Designing a minibinder against a Corynebacterium flavin reductase family protein

The binder covers a varied surface on this flavin reductase family protein from Corynebacterium: a helical stretch with aromatic and charged side chains, a serine-rich loop, and strands bearing hydrophobic residues. The binder has 64 residues, with a long loop between its second and third helices.

Target sequence: MTSLQAGIENRRAFSVVPTPLVVAAALVDGQPAGMMIGSFVTHSLTPGLVSISVQRNSSSWPKLRDAGQIGISLISEKLRTIIPEFYRPSHERFTAVEWSAQGSGVILDDSPMAMVTEVISEIDAGDHLLVMLQITELNTLEDDEPGNQPIVFQQSIFRSMNA

Starting binder: MRRRLSRARRRAFSRAYREEAFRDFLSAFRRNLEGDGDGDFDFLDKLPLTPEGPRRFFEQLYRR

This is the structural model for those sequences.
């Protein structure tokens, strides 16, 4: 079994595991840059620590890491239509979404939970890096509108929690 | 009651824009199959390897 074939089999097997969706983003040379990530996990409450897992061959991650502060925005139903933008070339991803900067951290204006973070550590995780991030700013919407319900990625489907 | 969308967001709903976005998506998908993919597109490995798979996946992003 080839390494590529084994990776495909694991990804299929893991697909039943639901994940949230976030966009990690920062200003790079004065312009927003970012990527969509399904491996967001909360860890510590005090201090506020979260993690993401990024592929080692990500073209965006080195730029985000070097920016200093990184925005993390939860993707909800209101933001569903921007998901396709993150399959576009990096310079096109933020043309159809409303965003704000806090320091170098870029957050999406309509996100029900957005944060500004700083990298604490990167840990080898095979073909990925596990990135520990400390929260420096937290912005939440306490509105329970259906548009604020998170999207869950599972079995290659961006599922609605509204049902 | 729908809020007015930004000009950029309204452009993103046009059919012409969607077809352009699909071409970019399909290009990224093909590079991933060839082992030359960008890790920014982590979800591409989960798509069915049928001729219809990439289009079907992409179109779900615009449904409801």
């Amino acid at each position: 079994m080839t390494s590529l074939q084994a990776g495909i089999e694991n990804r299929r097997a893991f697909s039943v595991v639901p994940t949230p969706l976030v966009v990690a983003a920062a200003l790079v040379d004065g312009q927003p840059a970012g990527m969509m990530i399904g491996s967001f996990v909360t860890h510590s409450l005090t201090p506020g620590l979260v993690s993401i897992s990024v592929q080692r061959n990500s073209s965006s991650w080195p730029k985000l890491r070097d920016a200093g502060q990184i925005g993390i925005s939860l993707i909800s139903e209101k933001l569903r239509t921007i998901i396709p933008e993150f399959y576009r070339p990096s310079h096109e991803r933020f043309t159809a979404v409303e965003w704000s900067a806090q320091g170098s951290g870029v957050i999406l204006d309509d996100s029900p939970m957005a944060m500004v973070t700083e990298v604490i550590s990167e840990i080898d995780a095979g073909d990925h890096l596990l990135v520990m991030l400390q929260i420096t700013e937290l912005n939440t919407l306490e509105d329970d509108e259906p548009g604020n319900q998170p999207i869950v990625f599972q079995q290659s489907i961006f599922r609605s929690m509204n049902a | 009651m729908r809020r007015r969308l930004s000009r950029a967001r309204r452009r993103a709903f046009s059919r012409a824009y969607r077809e352009e976005a699909f071409r970019d998506f399909l290009s990224a998908f093909r590079r991933n199959l060839e082992g030359d993919g960008d890790g920014d597109f982590d979800f591409l490995d989960k798509l069915p390897l049928t001729p219809e798979g990439p289009r079907r996946f992409f179109e779900q992003l615009y449904r409801r």

All structures and binding changes here are computed by a model that scores predicted interfaces, and none is measured. Each mutant is compared with the parent sequence, the best design up to that point.

What does one extra methylene do in the binder's D42->E? The loop aspartate forms a salt bridge with target R11 and a hydrogen bond with target Q55. The mutation is predicted to be helpful and enters the parent sequence. Glutamate instead lies against target M36 and I37 and hydrogen-bonds to the backbone of target G38, while its own backbone bonds to target Y87. The longer reach probably makes these partners accessible.

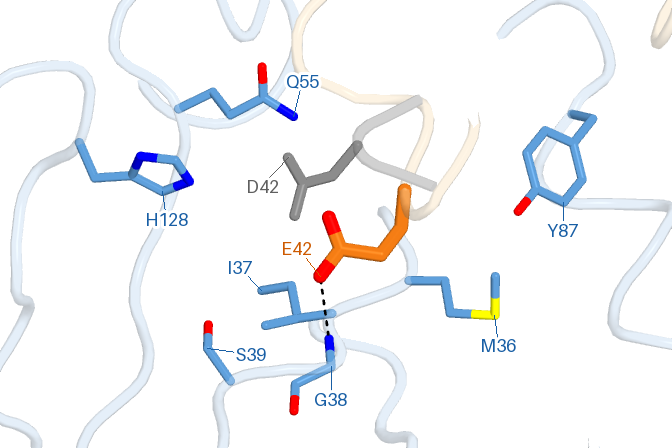
D42->E near target M36, I37, G38 and Y87, with the old side chain gray, the new one orange and target residues blue. Each close-up shows one of several predicted models, with close polar atoms joined by dashes; the text counts only contacts that most of the models share.

How does the first helix take A12->R + F13->R? The alanine only grazes target E85 and A96, and the phenylalanine rests on target T81. This mutant is superior by the score, so both mutations are carried forward. Binder R12 lies along target T81, I82 and E85 and hydrogen-bonds to T81 and the A96 backbone, while binder R13 has no lasting contact. R12 is the likelier contributor, though neither is tested alone.

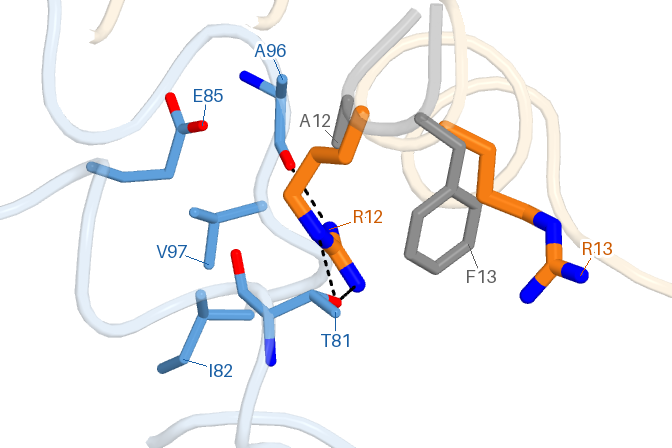
A12->R + F13->R beside target T81, I82, E85 and A96.

Can the second helix accommodate E20->P? The glutamate leans on target R88 and forms a salt bridge with it. The change is predicted to be strongly deleterious. Proline makes no stable contact, and the binder shifts on the target. Losing the charge pair and disturbing the helix could both contribute.

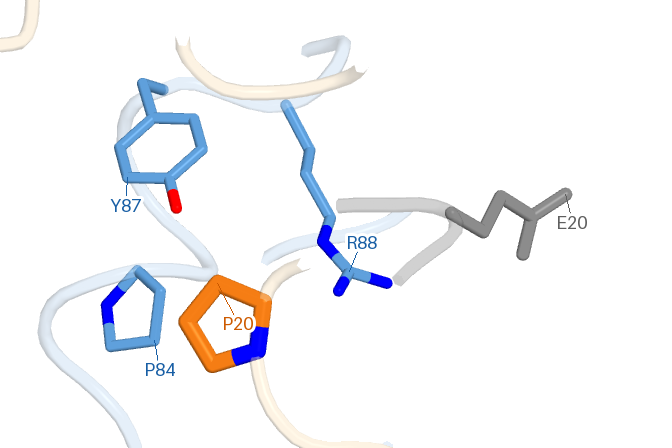
E20->P near target Y87 and R88, with the old binder superimposed on the new pose.

What about D24->S + F43->Y? Binder D24 touches target P89 and pairs with R88, while binder F43 nestles among target L21, M36, G38, F153 and F158. The pair is predicted to be harmful. Serine hardly reaches the target, and tyrosine hydrogen-bonds to target T19 but leaves L21, M36 and F158. A hydroxyl may fit this greasy pocket poorly, although the serine could share the blame.

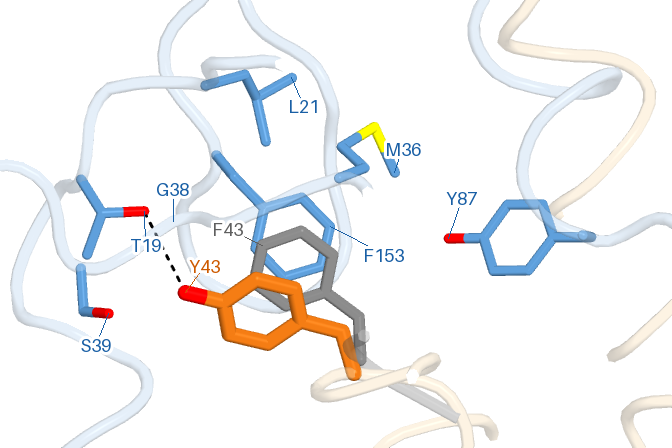
F43->Y among target T19, L21, M36, G38 and F153.

What follows from F25->I + G39->S? The phenylalanine contacts target Y87, and the glycine's backbone bonds to target Q55 and N57. By the score, this mutant is far inferior. Isoleucine still meets Y87 and serine bonds to target N57 and S58, but binder E42 loses target M36 and binder F43 loses target F158. The loop may need glycine's flexibility, though the two effects cannot be separated.

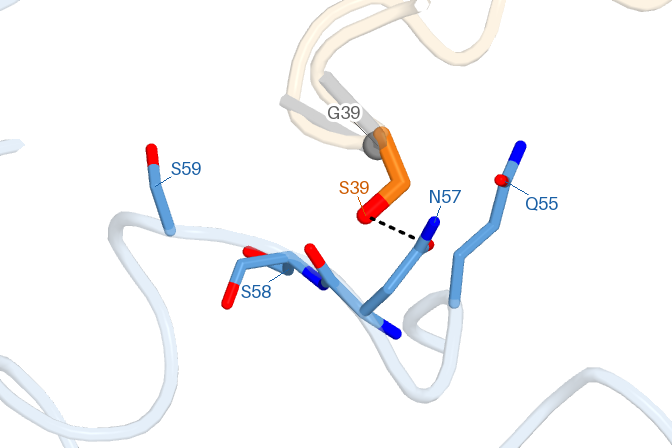
G39->S beside target Q55, N57, S58 and S59.

Suppose the newer parent sequence receives E42->D? Its glutamate touches target M36, I37, G38 and Y87. The reversal is predicted to be very harmful. Aspartate gives up these partners and bonds to target Q55 and H128. With the charge unchanged, both directions of this swap point to length as the deciding property.

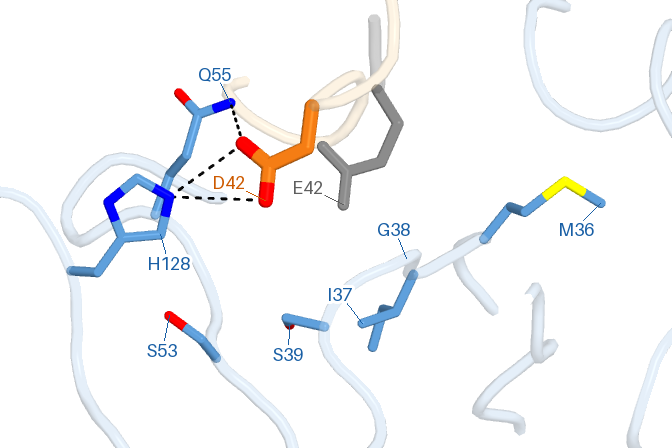
E42->D near target M36, I37, G38, Q55 and H128.

What happens to two aromatic sites under Y17->E + F58->L? The tyrosine hydrogen-bonds to target E85 and R88, and the phenylalanine sits on target P84. The combination is predicted to be severely deleterious. The model cannot place this mutant reliably, so its contacts are unknown. Repulsion between the new glutamate and target E85 is one possible cause, and a smaller side chain over P84 is another.

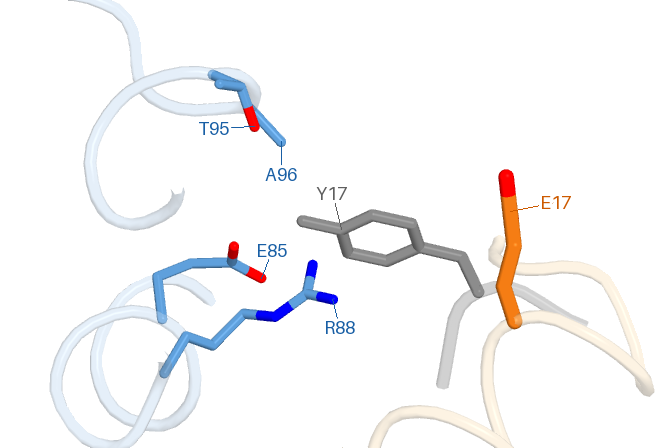
Y17->E near target E85 and R88, with the mutant superimposed on the earlier design's pose.

Is an amide equivalent to an acid in D40->N? The aspartate hydrogen-bonds to target S58, S59 and S60 and forms a salt bridge with target R93. The mutant is inferior by the score. The binder moves, and asparagine touches only target I37. A carboxylate seems better suited to accepting bonds from the serine loop while pairing with the arginine.

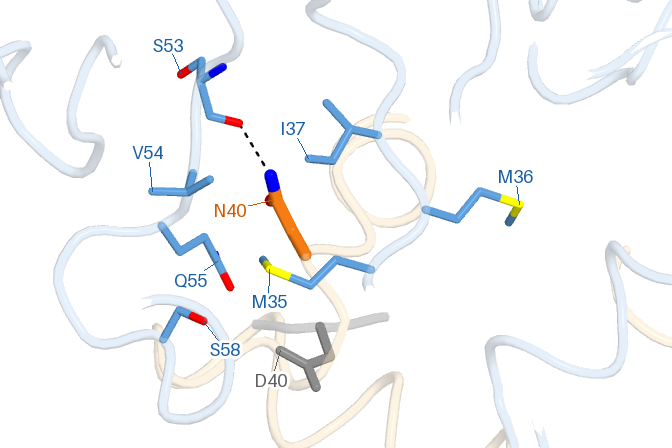
D40->N near target M36, I37, Q55 and S58.

How does R12->L + Q60->Y fare? Binder R12 bonds to target T81 and A96, and binder Q60 bonds to the backbone of target S156 and F158 and, through its own backbone, to R80. The pair is predicted to be highly harmful. Leucine has no persistent partner, and tyrosine rests against target R80 and F158 without those bonds. Polar links vanish at both sites, so either could explain the drop.

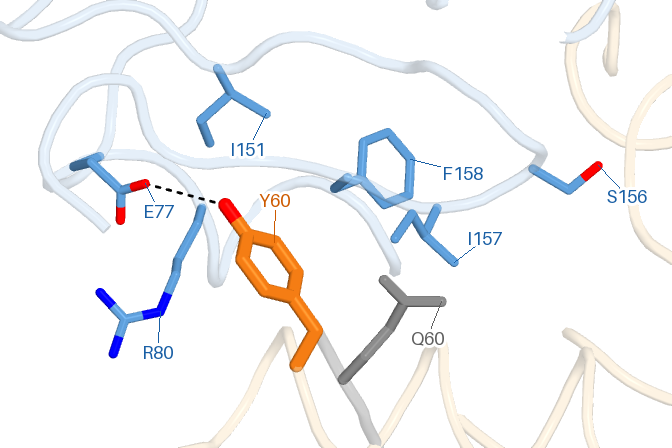
Q60->Y beside target R80, S156 and F158.

What does R63->G do near the binder's end? The arginine only brushes target R80. The mutation is predicted to be deleterious. Glycine holds no contact, and hydrogen bonds made by binder S6, R12 and G39 disappear. The local contacts do not explain this result.

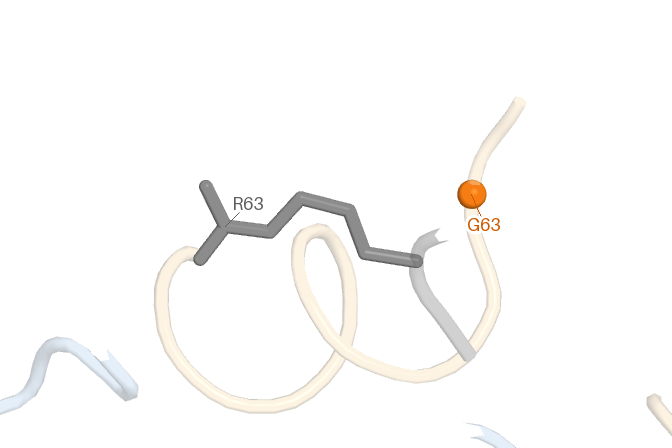
R63->G with the old binder superimposed on the new pose and no target residue near enough to show.

What comes of adding rings with D24->H + L61->F? The aspartate pairs with target R88 but lies near the like-charged target E92, and the leucine contacts target I83, P84 and F158. Together they are predicted to be beneficial, and both join the parent sequence. Histidine stays on target R88 and P89, giving up the salt bridge and the repulsion. Phenylalanine keeps leucine's partners and adds target Y87. Fuller coverage of this hydrophobic patch may help, but neither mutation is isolated.

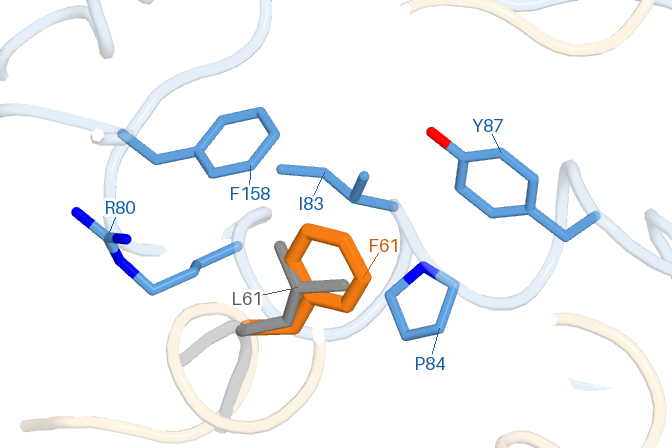
L61->F among target I83, P84, Y87 and F158.

Now consider R9->E + K46->F: what should change? Binder R9 scarcely meets target T81, while binder K46 lies against target R11 and F153, its backbone bonded to target S156. The predicted effect is about neutral, and the parent sequence stays. Glutamate remains peripheral. Phenylalanine keeps lysine's contacts and adds target S15, but binder G37 and D38 lose bonds to target N57 and S59. Gains and losses may cancel.

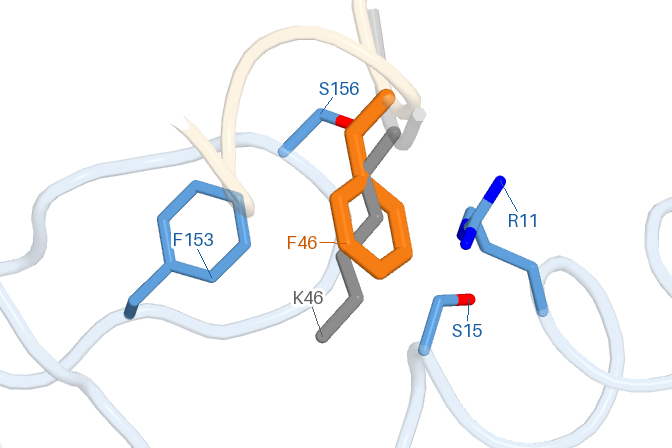
K46->F beside target R11, S15, F153 and S156.

And with a different companion, K46->F + Q60->S? The lysine again starts on target R11, F153 and S156, and the glutamine bonds to target R80, S156 and F158. The score rates this mutant inferior. Phenylalanine again adds target S15, and the same bonds to the serine loop go. Serine retains only the backbone bond to R80, probably being too short for the others.

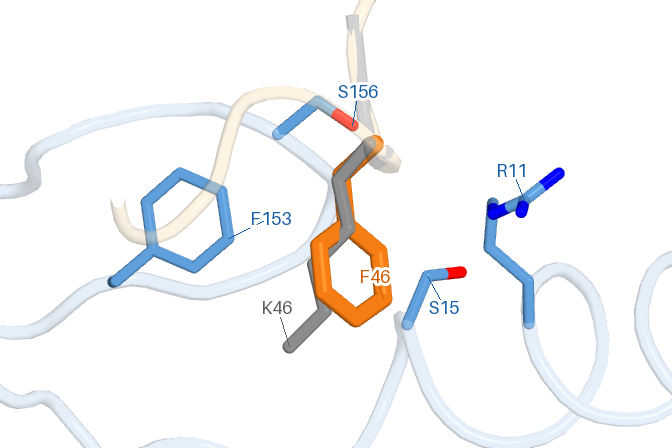
K46->F in the Q60->S mutant, near target R11, S15, F153 and S156.

What does K46->F do alone, replacing the lysine that meets target R11, F153 and S156? It is predicted to be harmful. The ring touches only target R11, and binder D38 lets go of target S59, as in both paired mutants, suggesting that the ring disturbs the loop. Thus Q60->S need not explain the previous loss, and R9->E may have offered some compensation.

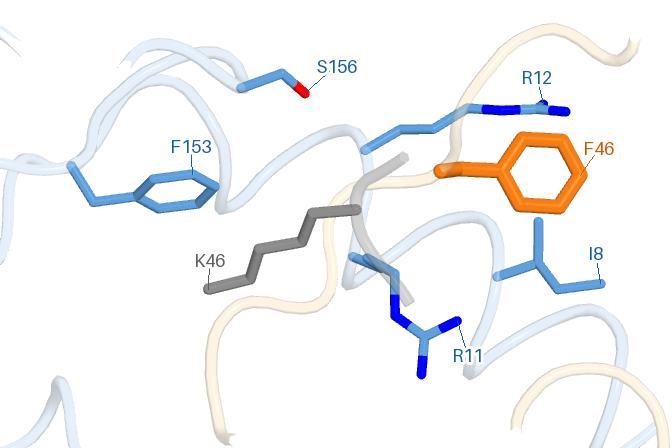
K46->F alone, near target R11, F153 and S156.

How do flexible chains perform in Y17->K + F61->M? The tyrosine bonds to target E85 and also contacts R88 and A96, and the phenylalanine covers target I83, P84, Y87 and F158. This mutant is much inferior by the score. Methionine keeps all those partners, but lysine merely skims R88 and A96, and binder R12 loses target T81 and I82. Both charges tried at position 17 accompany large losses, hinting that the ring matters, though each comes with another mutation.

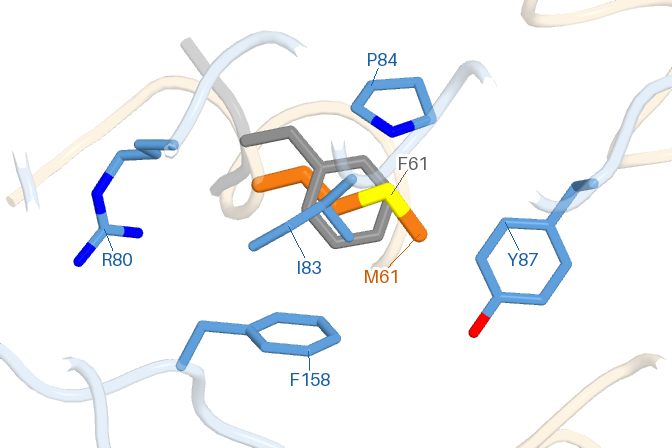
F61->M among target I83, P84, Y87 and F158.

Can bulk be redistributed with F43->L + F57->W? Binder F43 contacts target L21, M36, G38, F153 and F158, and binder F57 contacts target F153, S156 and F158. The exchange is predicted to be deleterious. Leucine retains only the two target phenylalanines, while tryptophan leaves F153, meets target Y87 and bonds to the S156 backbone. Binder E42 also loses its hydrogen bonds. An underfilled pocket is plausible, but tryptophan may contribute.

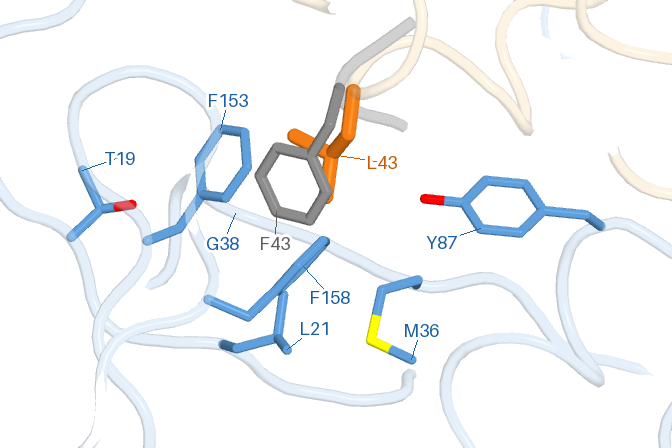
F43->L among target L21, M36, G38, F153 and F158.

The best design carries A12->R + F13->R + D24->H + D42->E + L61->F. It is far superior to the start by the score, and its interface is predicted with confidence.

Final binder: MRRRLSRARRRRRSRAYREEAFRHFLSAFRRNLEGDGDGDFEFLDKLPLTPEGPRRFFEQFYRR

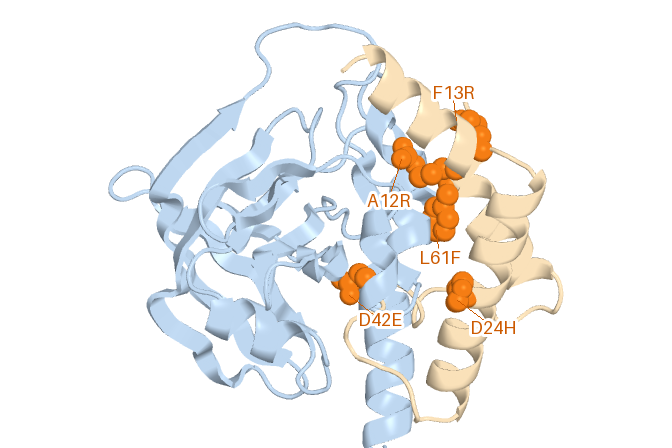
The final complex, with the target pale blue, the binder pale orange and side chains differing from the start as orange spheres.

What does this target want from a binder? The clearest predicted preferences, from single mutations, are glutamate at binder position 42 to reach target M36 and G38, aspartate at 40 for the serine loop and R93, glutamate over proline at 20 opposite R88, lysine over phenylalanine at 46, and arginine over glycine at 63.

On the weaker evidence of paired mutations, the predictions favor phenylalanines at binder positions 43, 57, 58 and 61 over the target's hydrophobic patches, arginine at 12 beside target T81, tyrosine at 17 on target E85, histidine at 24 on target P89, and glycine at 39. They disfavor shortening or neutralizing the loop's acids at 42 and 40 respectively, putting a charge at 17, and replacing the phenylalanine at 43 with something smaller or more polar.